Target, phthiocerol/phenolphthiocerol synthesis type-I polyketide synthase D from Archangiaceae (possibly a single domain of it): MITSDELEQWLKAMVATRTRLSPDAIDVNLPLDELGIDSMEAVALAGELETLLKRRVEPTVLWDYRTLRALSRALTGEQQAPPPSATDGMSDAEVEALLRKMTGTKS

Starting design, an 84-residue minibinder: PSERERAFRRLRRAFNEFRRQLRGYLVLPEYERLGNQLLELFMKREYRRAAREGGGSGEAPDMERVFARASRKLLRRFARAAAQ

In silico complex, binder last:
Amino acid sequence: MITSDELEQWLKAMVATRTRLSPDAIDVNLPLDELGIDSMEAVALAGELETLLKRRVEPTVLWDYRTLRALSRALTGEQQAPPPSATDGMSDAEVEALLRKMTGTKS
Amino acid sequence: PSERERAFRRLRRAFNEFRRQLRGYLVLPEYERLGNQLLELFMKREYRRAAREGGGSGEAPDMERVFARASRKLLRRFARAAAQ
């Protein structure tokens, strides 16, 4: 049975490999995208986690539990709820307003 | 390379194409991170929809199909916003 701390260390090693950083330089409290792990790298990590844990790991877990520490705790049963997401609660109207801002289009 | 590795390489190529198209819509390069967060939102919505339509079969949704649908929907919304 893998512990949360053991899984956290495994995740640090995997991220270090993908980012060319020392595992000791990986801040487990930073969001994955700030560590250089994009959405598709998260899908790849979910696949590696399935191999390690020998069970299904949905990619949405990595998007919901946005840090290595939160992810390791979630996957070992030590955390039940993901932290709030900046985008999960957005209405269609809020998305459209954001898209207009990002494209420079006036409403 | 394994079939899993080949599938991830196909996803990586599709994601790189999405990023290229996304960048074409953005007035500021720093919006790219927010654009990627929106892609994650659309992917979560598509993943959950596909899981419901699978009828509890236990099969994980096909991530290539989830990505294709999410990216297409998001890019269409960018195109509509840019046209206004």

The site had two main parts. In one, the target's Met40 and Trp63 lay among charged residues such as Asp38, Glu50, Arg56 and Asp64, within reach of all three binder helices. In the other, a target helix carrying Val95, Leu98, Leu99 and Met102 met the binder's second and third helices and the loop before helix 2.

All structures and binding effects described here came from computation, not experiment. In each round, a script made replacements in the parent, the best design up to that point.

## Round 1: Met43Leu and Arg77Tyr

With Met43Leu and Arg77Tyr, the design was predicted to bind better, and it became the parent. In helix 2, Met43 had touched the target's Met40 and Trp63, and leucine kept the tryptophan contact. In helix 3, Arg77 gave up a salt bridge to the target's Glu96, while the new tyrosine lay against Leu99. Covering that hydrophobic side chain may have helped, though either replacement could account for the gain.

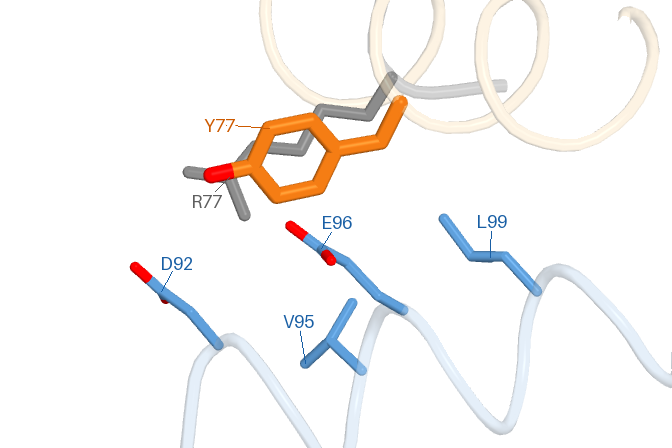
Arg77Tyr beside the target's Glu96 and Leu99, with the old side chain in gray, the new one in orange and target residues in blue. Dashes in these pictures mark polar contacts in a single prediction; some don't hold up in repeat predictions, and the text doesn't count them.

## Round 2: Arg12Ile and Leu38Met

Arg12Ile and Leu38Met reduced predicted binding and were discarded. Arg12, in helix 1, had formed salt bridges with the target's Asp38 and Glu41, whereas isoleucine only grazed Met40. In helix 2, methionine kept Leu38's contact with the target's Leu98 but exchanged Met102 for Val95. Lost charge pairing and altered packing were both plausible costs.

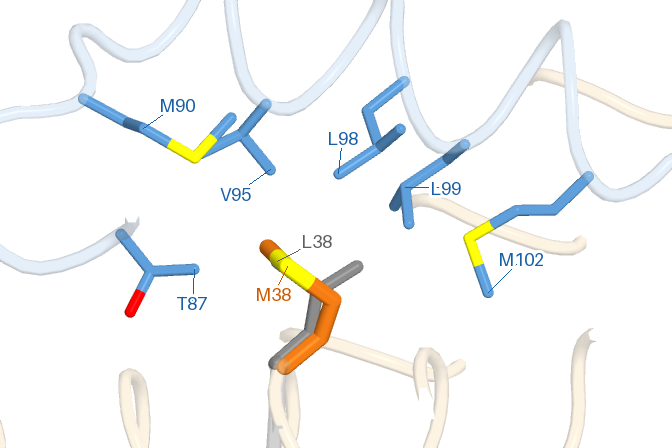
Leu38Met among the target's Val95, Leu98 and Met102.

## Round 3: Phe8Asn and Ala60Arg

The modelled interface improved with Phe8Asn and Ala60Arg, and both were carried forward. Asparagine in helix 1 touched the target's Ala44, as phenylalanine had. In the loop before helix 3, Ala60 had hardly reached the target's Arg56, but arginine lay along it and formed a salt bridge with Glu50. That bridge may have outweighed having like charges close together. The binder's Arg4 also gained a hydrogen bond to the target's Thr51.

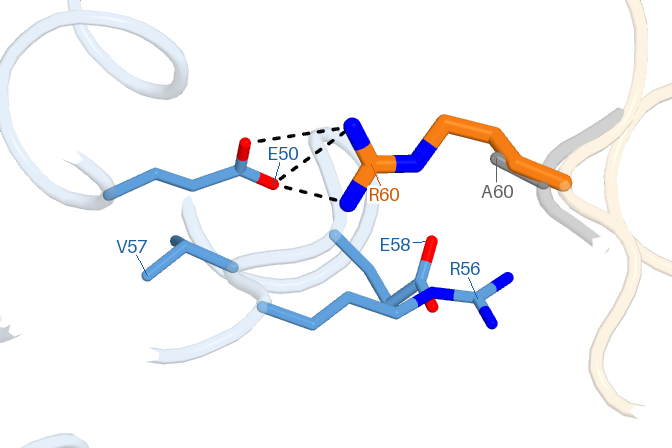
Ala60Arg near the target's Glu50 and Arg56.

## Round 4: Glu40Asp and Leu41Asn

Glu40Asp and Leu41Asn, neighbours in helix 2, were expected to hurt, so the parent stayed. Aspartate preserved glutamate's contacts with the target's Ser39 and Trp63, and asparagine added a hydrogen bond to Thr87, which leucine had simply rested against. These contacts did not explain the decline, although the binder's Arg45 lost its hydrogen bond to the backbone of the target's Met90.

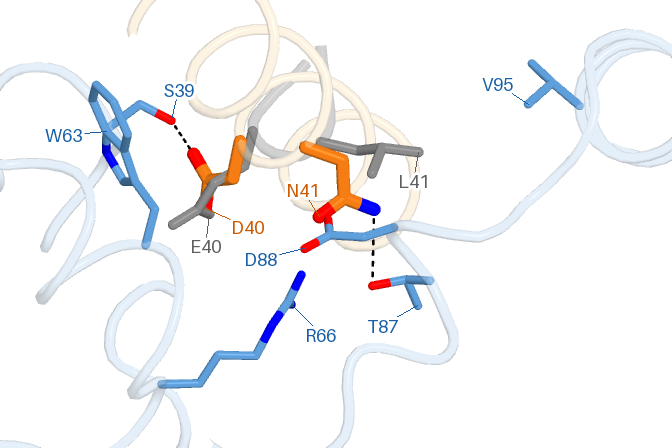
Leu41Asn and Glu40Asp with the target's Ser39, Trp63 and Thr87.

## Round 5: Leu26Ser and Gln84Glu

The design carrying Leu26Ser and Gln84Glu was predicted to bind worse and was set aside. Serine scarcely reached the target's Met102, which Leu26 had covered, and the adjacent binder residue Val27 lost its backbone hydrogen bond to that methionine. This suggested that leucine helped seat the loop. At the binder's C terminus, glutamate turned a marginal contact with the target's Arg100 into a salt bridge, but sat near the like-charged Glu96.

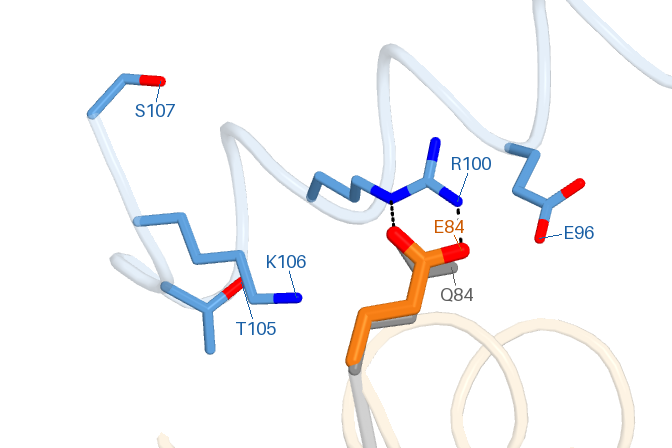
Gln84Glu near the target's Glu96 and Arg100.

## Round 6: Tyr31Asp and Glu40Ser

Predicted binding fell sharply with Tyr31Asp and Glu40Ser, and neither was kept. Tyr31, early in helix 2, had lain against the target's Lys101 and Met102, while aspartate reached only Met102. Serine retained Glu40's hydrogen bond to the target's Ser39 but lost Trp63. The smaller side chains probably left both parts of the site less well covered.

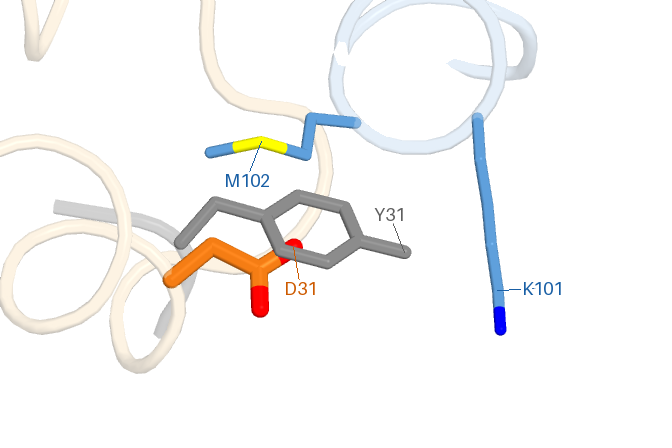
Tyr31Asp beside the target's Lys101 and Met102.

## Round 7: Arg4Leu and Phe67Leu

Arg4Leu and Phe67Leu left predicted binding essentially unchanged, and the parent was retained. Arg4 had hydrogen-bonded to the target's Thr51 and the backbone of Gly47, whereas leucine made no stable contact. In helix 3, Leu67 took over phenylalanine's packing against the target's Met40. Unless the effects cancelled, neither those hydrogen bonds nor the aromatic ring mattered much.

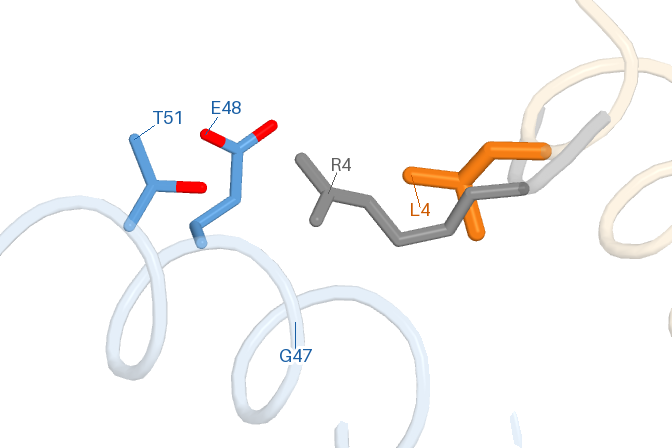
Arg4Leu near the target's Gly47 and Thr51.

## Round 8: Arg60Asp and Phe67Ile

The modelled interface deteriorated badly with Arg60Asp and Phe67Ile, which were dropped. Aspartate formed a salt bridge with the target's Arg56, but arginine's bridge to Glu50 was gone. Ile67 failed to hold the target's Met40, and the binder's Leu11 lost it too. Branching close to the backbone may have denied isoleucine the reach of leucine or phenylalanine, so the charge reversal could not be blamed alone.

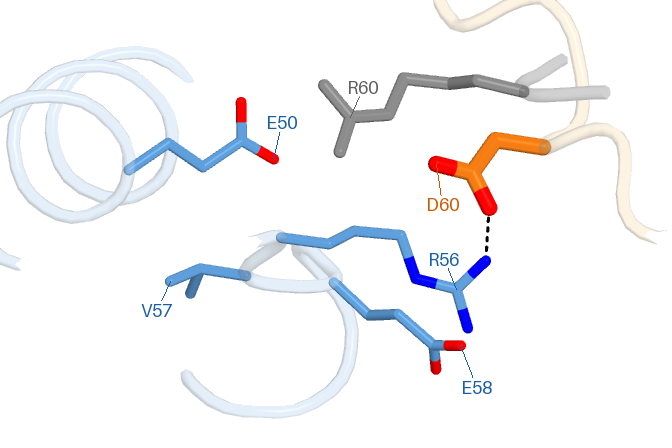
Arg60Asp with the target's Glu50 and Arg56.

## Round 9: Tyr31Met and Tyr77Ile

Tyr31Met together with Tyr77Ile was predicted to bind worse, leaving the parent in place. Methionine lost the target's Lys101 and only brushed Met102, from which the binder's Leu26 and Val27 also came away. Ile77 kept tyrosine's contacts with the target's Val95 and Glu96 but touched Asp92 instead of Leu99. Hydrophobic character alone was apparently not enough to replace both rings.

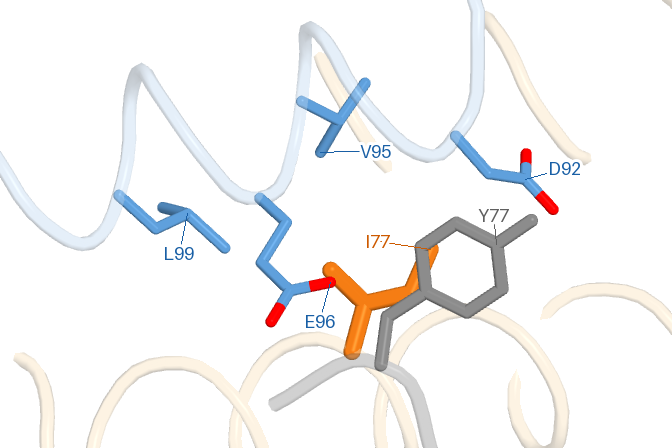
Tyr77Ile among the target's Asp92, Val95, Glu96 and Leu99.

## Round 10: Tyr47Gln and Arg60Phe

Tyr47Gln and Arg60Phe were expected to hurt a great deal and went no further. Tyr47, in helix 2, had spread across the target's Glu58, Pro59 and Thr60 and hydrogen-bonded to Glu58, but glutamine made only faint contact. Phe60 settled on the target's Glu58 and Pro59, abandoning Glu50 and Arg56. Its ring evidently did not make up for the combined losses.

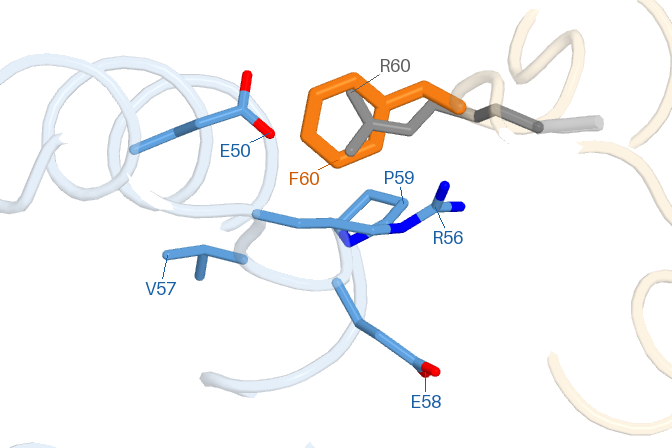
Arg60Phe near the target's Glu50, Arg56, Glu58 and Pro59.

## Round 11: Leu38Arg and Arg60Gln

With Leu38Arg and Arg60Gln, predicted binding was greatly reduced, and the pair was rejected. Arg38 still touched the target's Leu98 but lost Met102, and it brought a charge to a hydrophobic patch. Gln60 stayed against the target's Arg56 and replaced the salt bridge to Glu50 with a hydrogen bond, probably a weaker link.

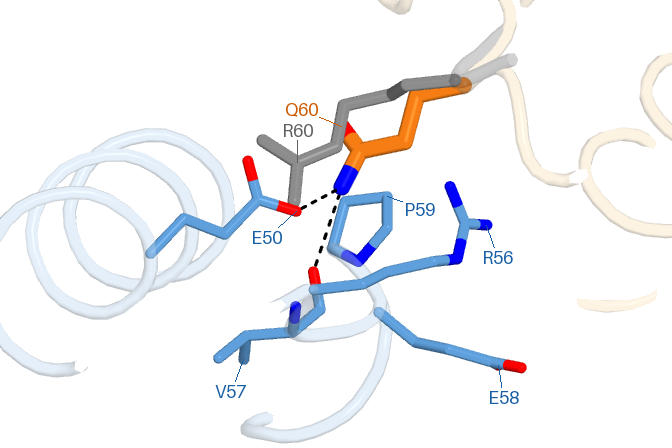
Arg60Gln near the target's Glu50 and Arg56, with the old binder laid onto the new pose.

## Round 12: Asn8Met and Phe15Met

Asn8Met and Phe15Met, both in helix 1, improved predicted binding and gave a new parent. Met8 reached the target's Val43 as well as Ala44, a nonpolar surface suited to its flexible side chain. Met15 kept phenylalanine's contacts with the target's Asp38 and Met40. Meanwhile, the salt bridge to Asp38 passed from the binder's Arg12 to Arg19, and binder Leu74 met the target's Leu99. Broader packing may explain the gain, but neither methionine was tried alone.

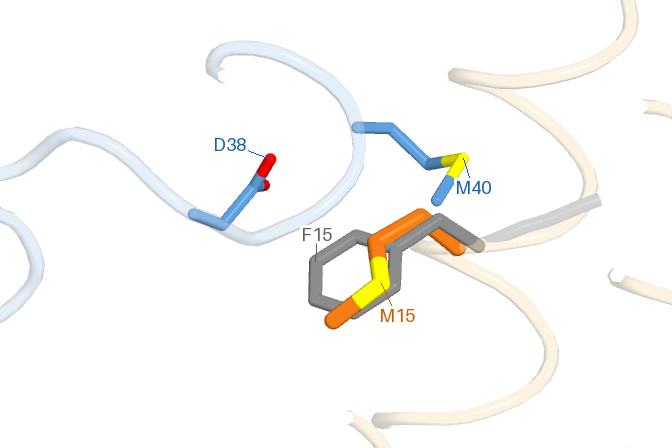
Phe15Met against the target's Asp38 and Met40.

## Round 13: Glu40Lys and Tyr47His

The design with Glu40Lys and Tyr47His was predicted to bind far worse and was discarded. Lysine touched the target's Thr60 and Trp63 but lacked the hydrogen bond that Glu40 made to Trp63 in this parent. Histidine kept only Pro59 of tyrosine's target partners and hydrogen-bonded to Glu50 instead of Glu58. The whole binder shifted, suggesting that one or both original residues helped set its position.

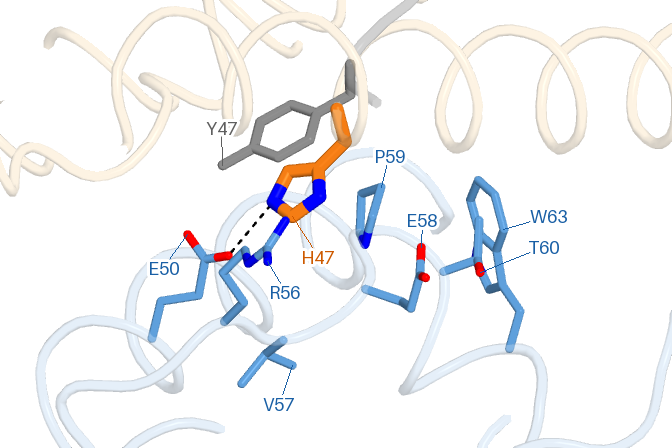
Tyr47His near the target's Glu50, Glu58, Pro59 and Thr60.

## Round 14: Phe78Ile and Arg80Val

Phe78Ile and Arg80Val made no clear difference to predicted binding and were not adopted. Ile78 kept the target's Leu99 but lost phenylalanine's contacts with Met102 and Thr103. Valine gave up Arg80's salt bridge to the target's Glu96 without finding another partner. This end of helix 3 seemed forgiving, perhaps because other binder residues still covered Met102.

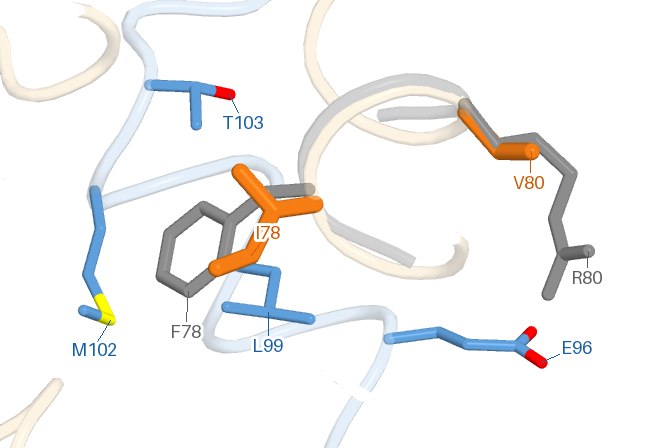
Phe78Ile and Arg80Val facing the target's Glu96, Leu99, Met102 and Thr103.

## Round 15: Tyr25Thr and Tyr77Lys

The modelled interface held about level with Tyr25Thr and Tyr77Lys, so the parent remained. Position 25, at the end of helix 1, only skimmed the target's Met102 and Thr103 with either residue. Lys77 preserved tyrosine's contact with the target's Leu99 and formed a salt bridge to Glu96, while the binder's Arg80 lost its own. Reaching Leu99 may have mattered more than having a ring.

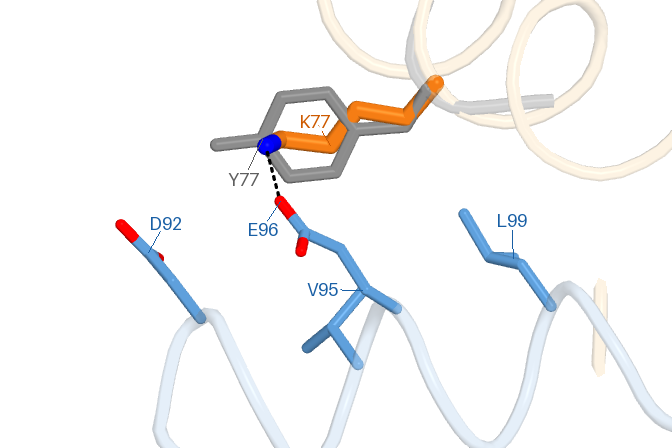
Tyr77Lys beside the target's Glu96 and Leu99.

## Round 16: Arg12Tyr and Leu38Ile

Predicted binding was about the same after Arg12Tyr and Leu38Ile, and neither was carried forward. Tyrosine replaced arginine's salt bridge to the target's Glu41 with a hydrogen bond, touched Met40 and removed a positive charge near Arg18. Ile38 held both of leucine's target partners, Leu98 and Met102. Methionine and arginine at this position had each lost Met102, which may explain why isoleucine seemed better tolerated.

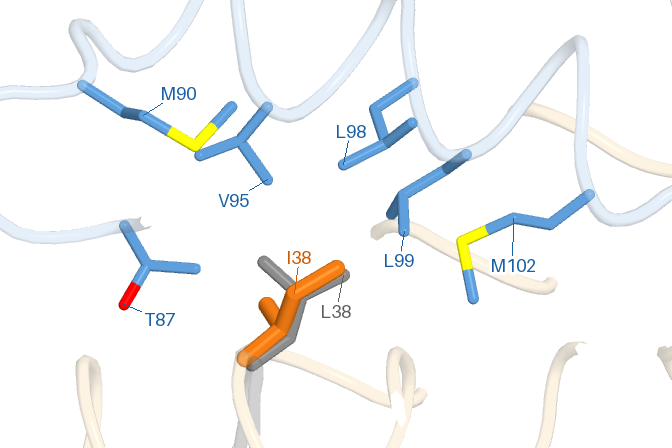
Leu38Ile against the target's Leu98 and Met102.

## Round 17: Met15Lys and Leu41Asp

Met15Lys and Leu41Asp were expected to hurt and were dropped. Lysine kept methionine's contacts with the target's Asp38 and Met40 without forming a salt bridge. Asp41 traded leucine's packing on the target's Thr87 for a hydrogen bond and paired with Arg66, but the binder's Arg45 lost its bridge to the target's Asp92. Stripping water from the new charges may have cost more than their contacts returned.

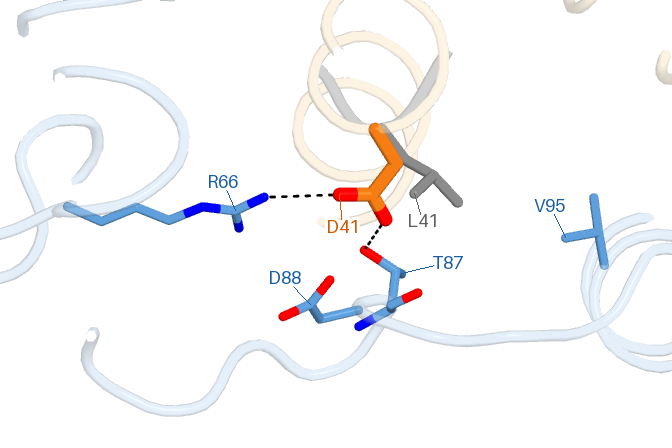
Leu41Asp near the target's Arg66 and Thr87.

## Round 18: Tyr47Phe and Arg60His

The modelled interface deteriorated with Tyr47Phe and Arg60His, and the parent stood. Phenylalanine covered the target's Glu58, Pro59 and Thr60 as tyrosine had, but lacked the hydroxyl to bond with Glu58. Histidine hydrogen-bonded to the target's Arg56 and lost arginine's salt bridge to Glu50. Each replacement thus removed a link to a target glutamate, and either loss could have been responsible.

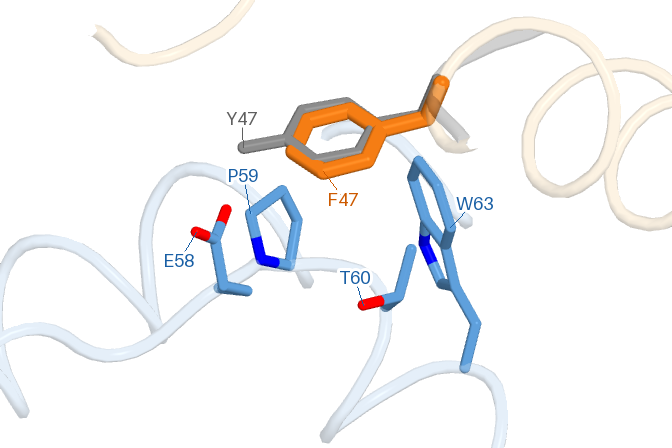
Tyr47Phe over the target's Glu58, Pro59 and Thr60.

## Round 19: Leu41Tyr and Lys44Val

Leu41Tyr and Lys44Val reduced predicted binding and were not kept. Tyrosine stayed against the target's Thr87 and hydrogen-bonded to the backbone of Met90, while the binder's Arg45 lost its bond there. Val44 still touched the target's Trp63 but could not make lysine's salt bridges to Asp64 and Asp88. Leaving those acids without their lysine partner was a likely cost.

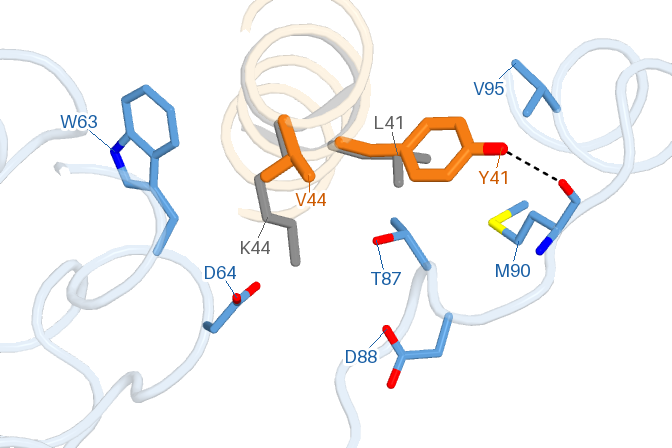
Lys44Val and Leu41Tyr with the target's Trp63, Asp64, Thr87, Asp88 and Met90.

## What this target wants

The best design came from round 12 and carried Phe8Met, Phe15Met, Met43Leu, Ala60Arg and Arg77Tyr. It was predicted to bind far better than the starting design, with a confidently modelled interface.

Final design: PSERERAMRRLRRAMNEFRRQLRGYLVLPEYERLGNQLLELFLKREYRRAAREGGGSGERPDMERVFARASRKLLRYFARAAAQ

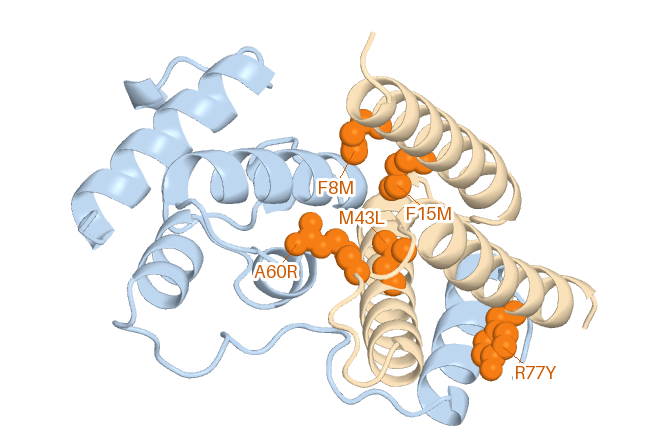
The final complex, with the target in pale blue, the binder in pale orange and side chains that differ from the start as orange spheres.

Because replacements came in pairs, preferences at single positions remained inferences. The predictions favored hydrophobic cover on both parts of the site. Around the target's Met40, Val43 and Trp63, that meant binder methionines at 8 and 15, leucine at 43, and phenylalanine or leucine at 67. Around the target's Leu98, Leu99 and Met102, it meant binder Leu26, Tyr31, leucine or isoleucine at 38, and a residue at 77 that reached Leu99, such as tyrosine or lysine.

They also favored well-placed polar partners: binder Arg60 for the target's Glu50, Tyr47 for Glu58, Lys44 for Asp64 and Asp88, and Glu40 for Trp63. Binder positions 4, 25, 78 and 80 appeared more permissive.

The changes to avoid, by these predictions, were shrinking binder residues 26, 31 or 40, putting a charge at 15 or 38, and giving up Leu41, Tyr47 or Arg60. A new hydrogen bond or salt bridge was seldom enough when existing packing or charge pairs were lost along the way.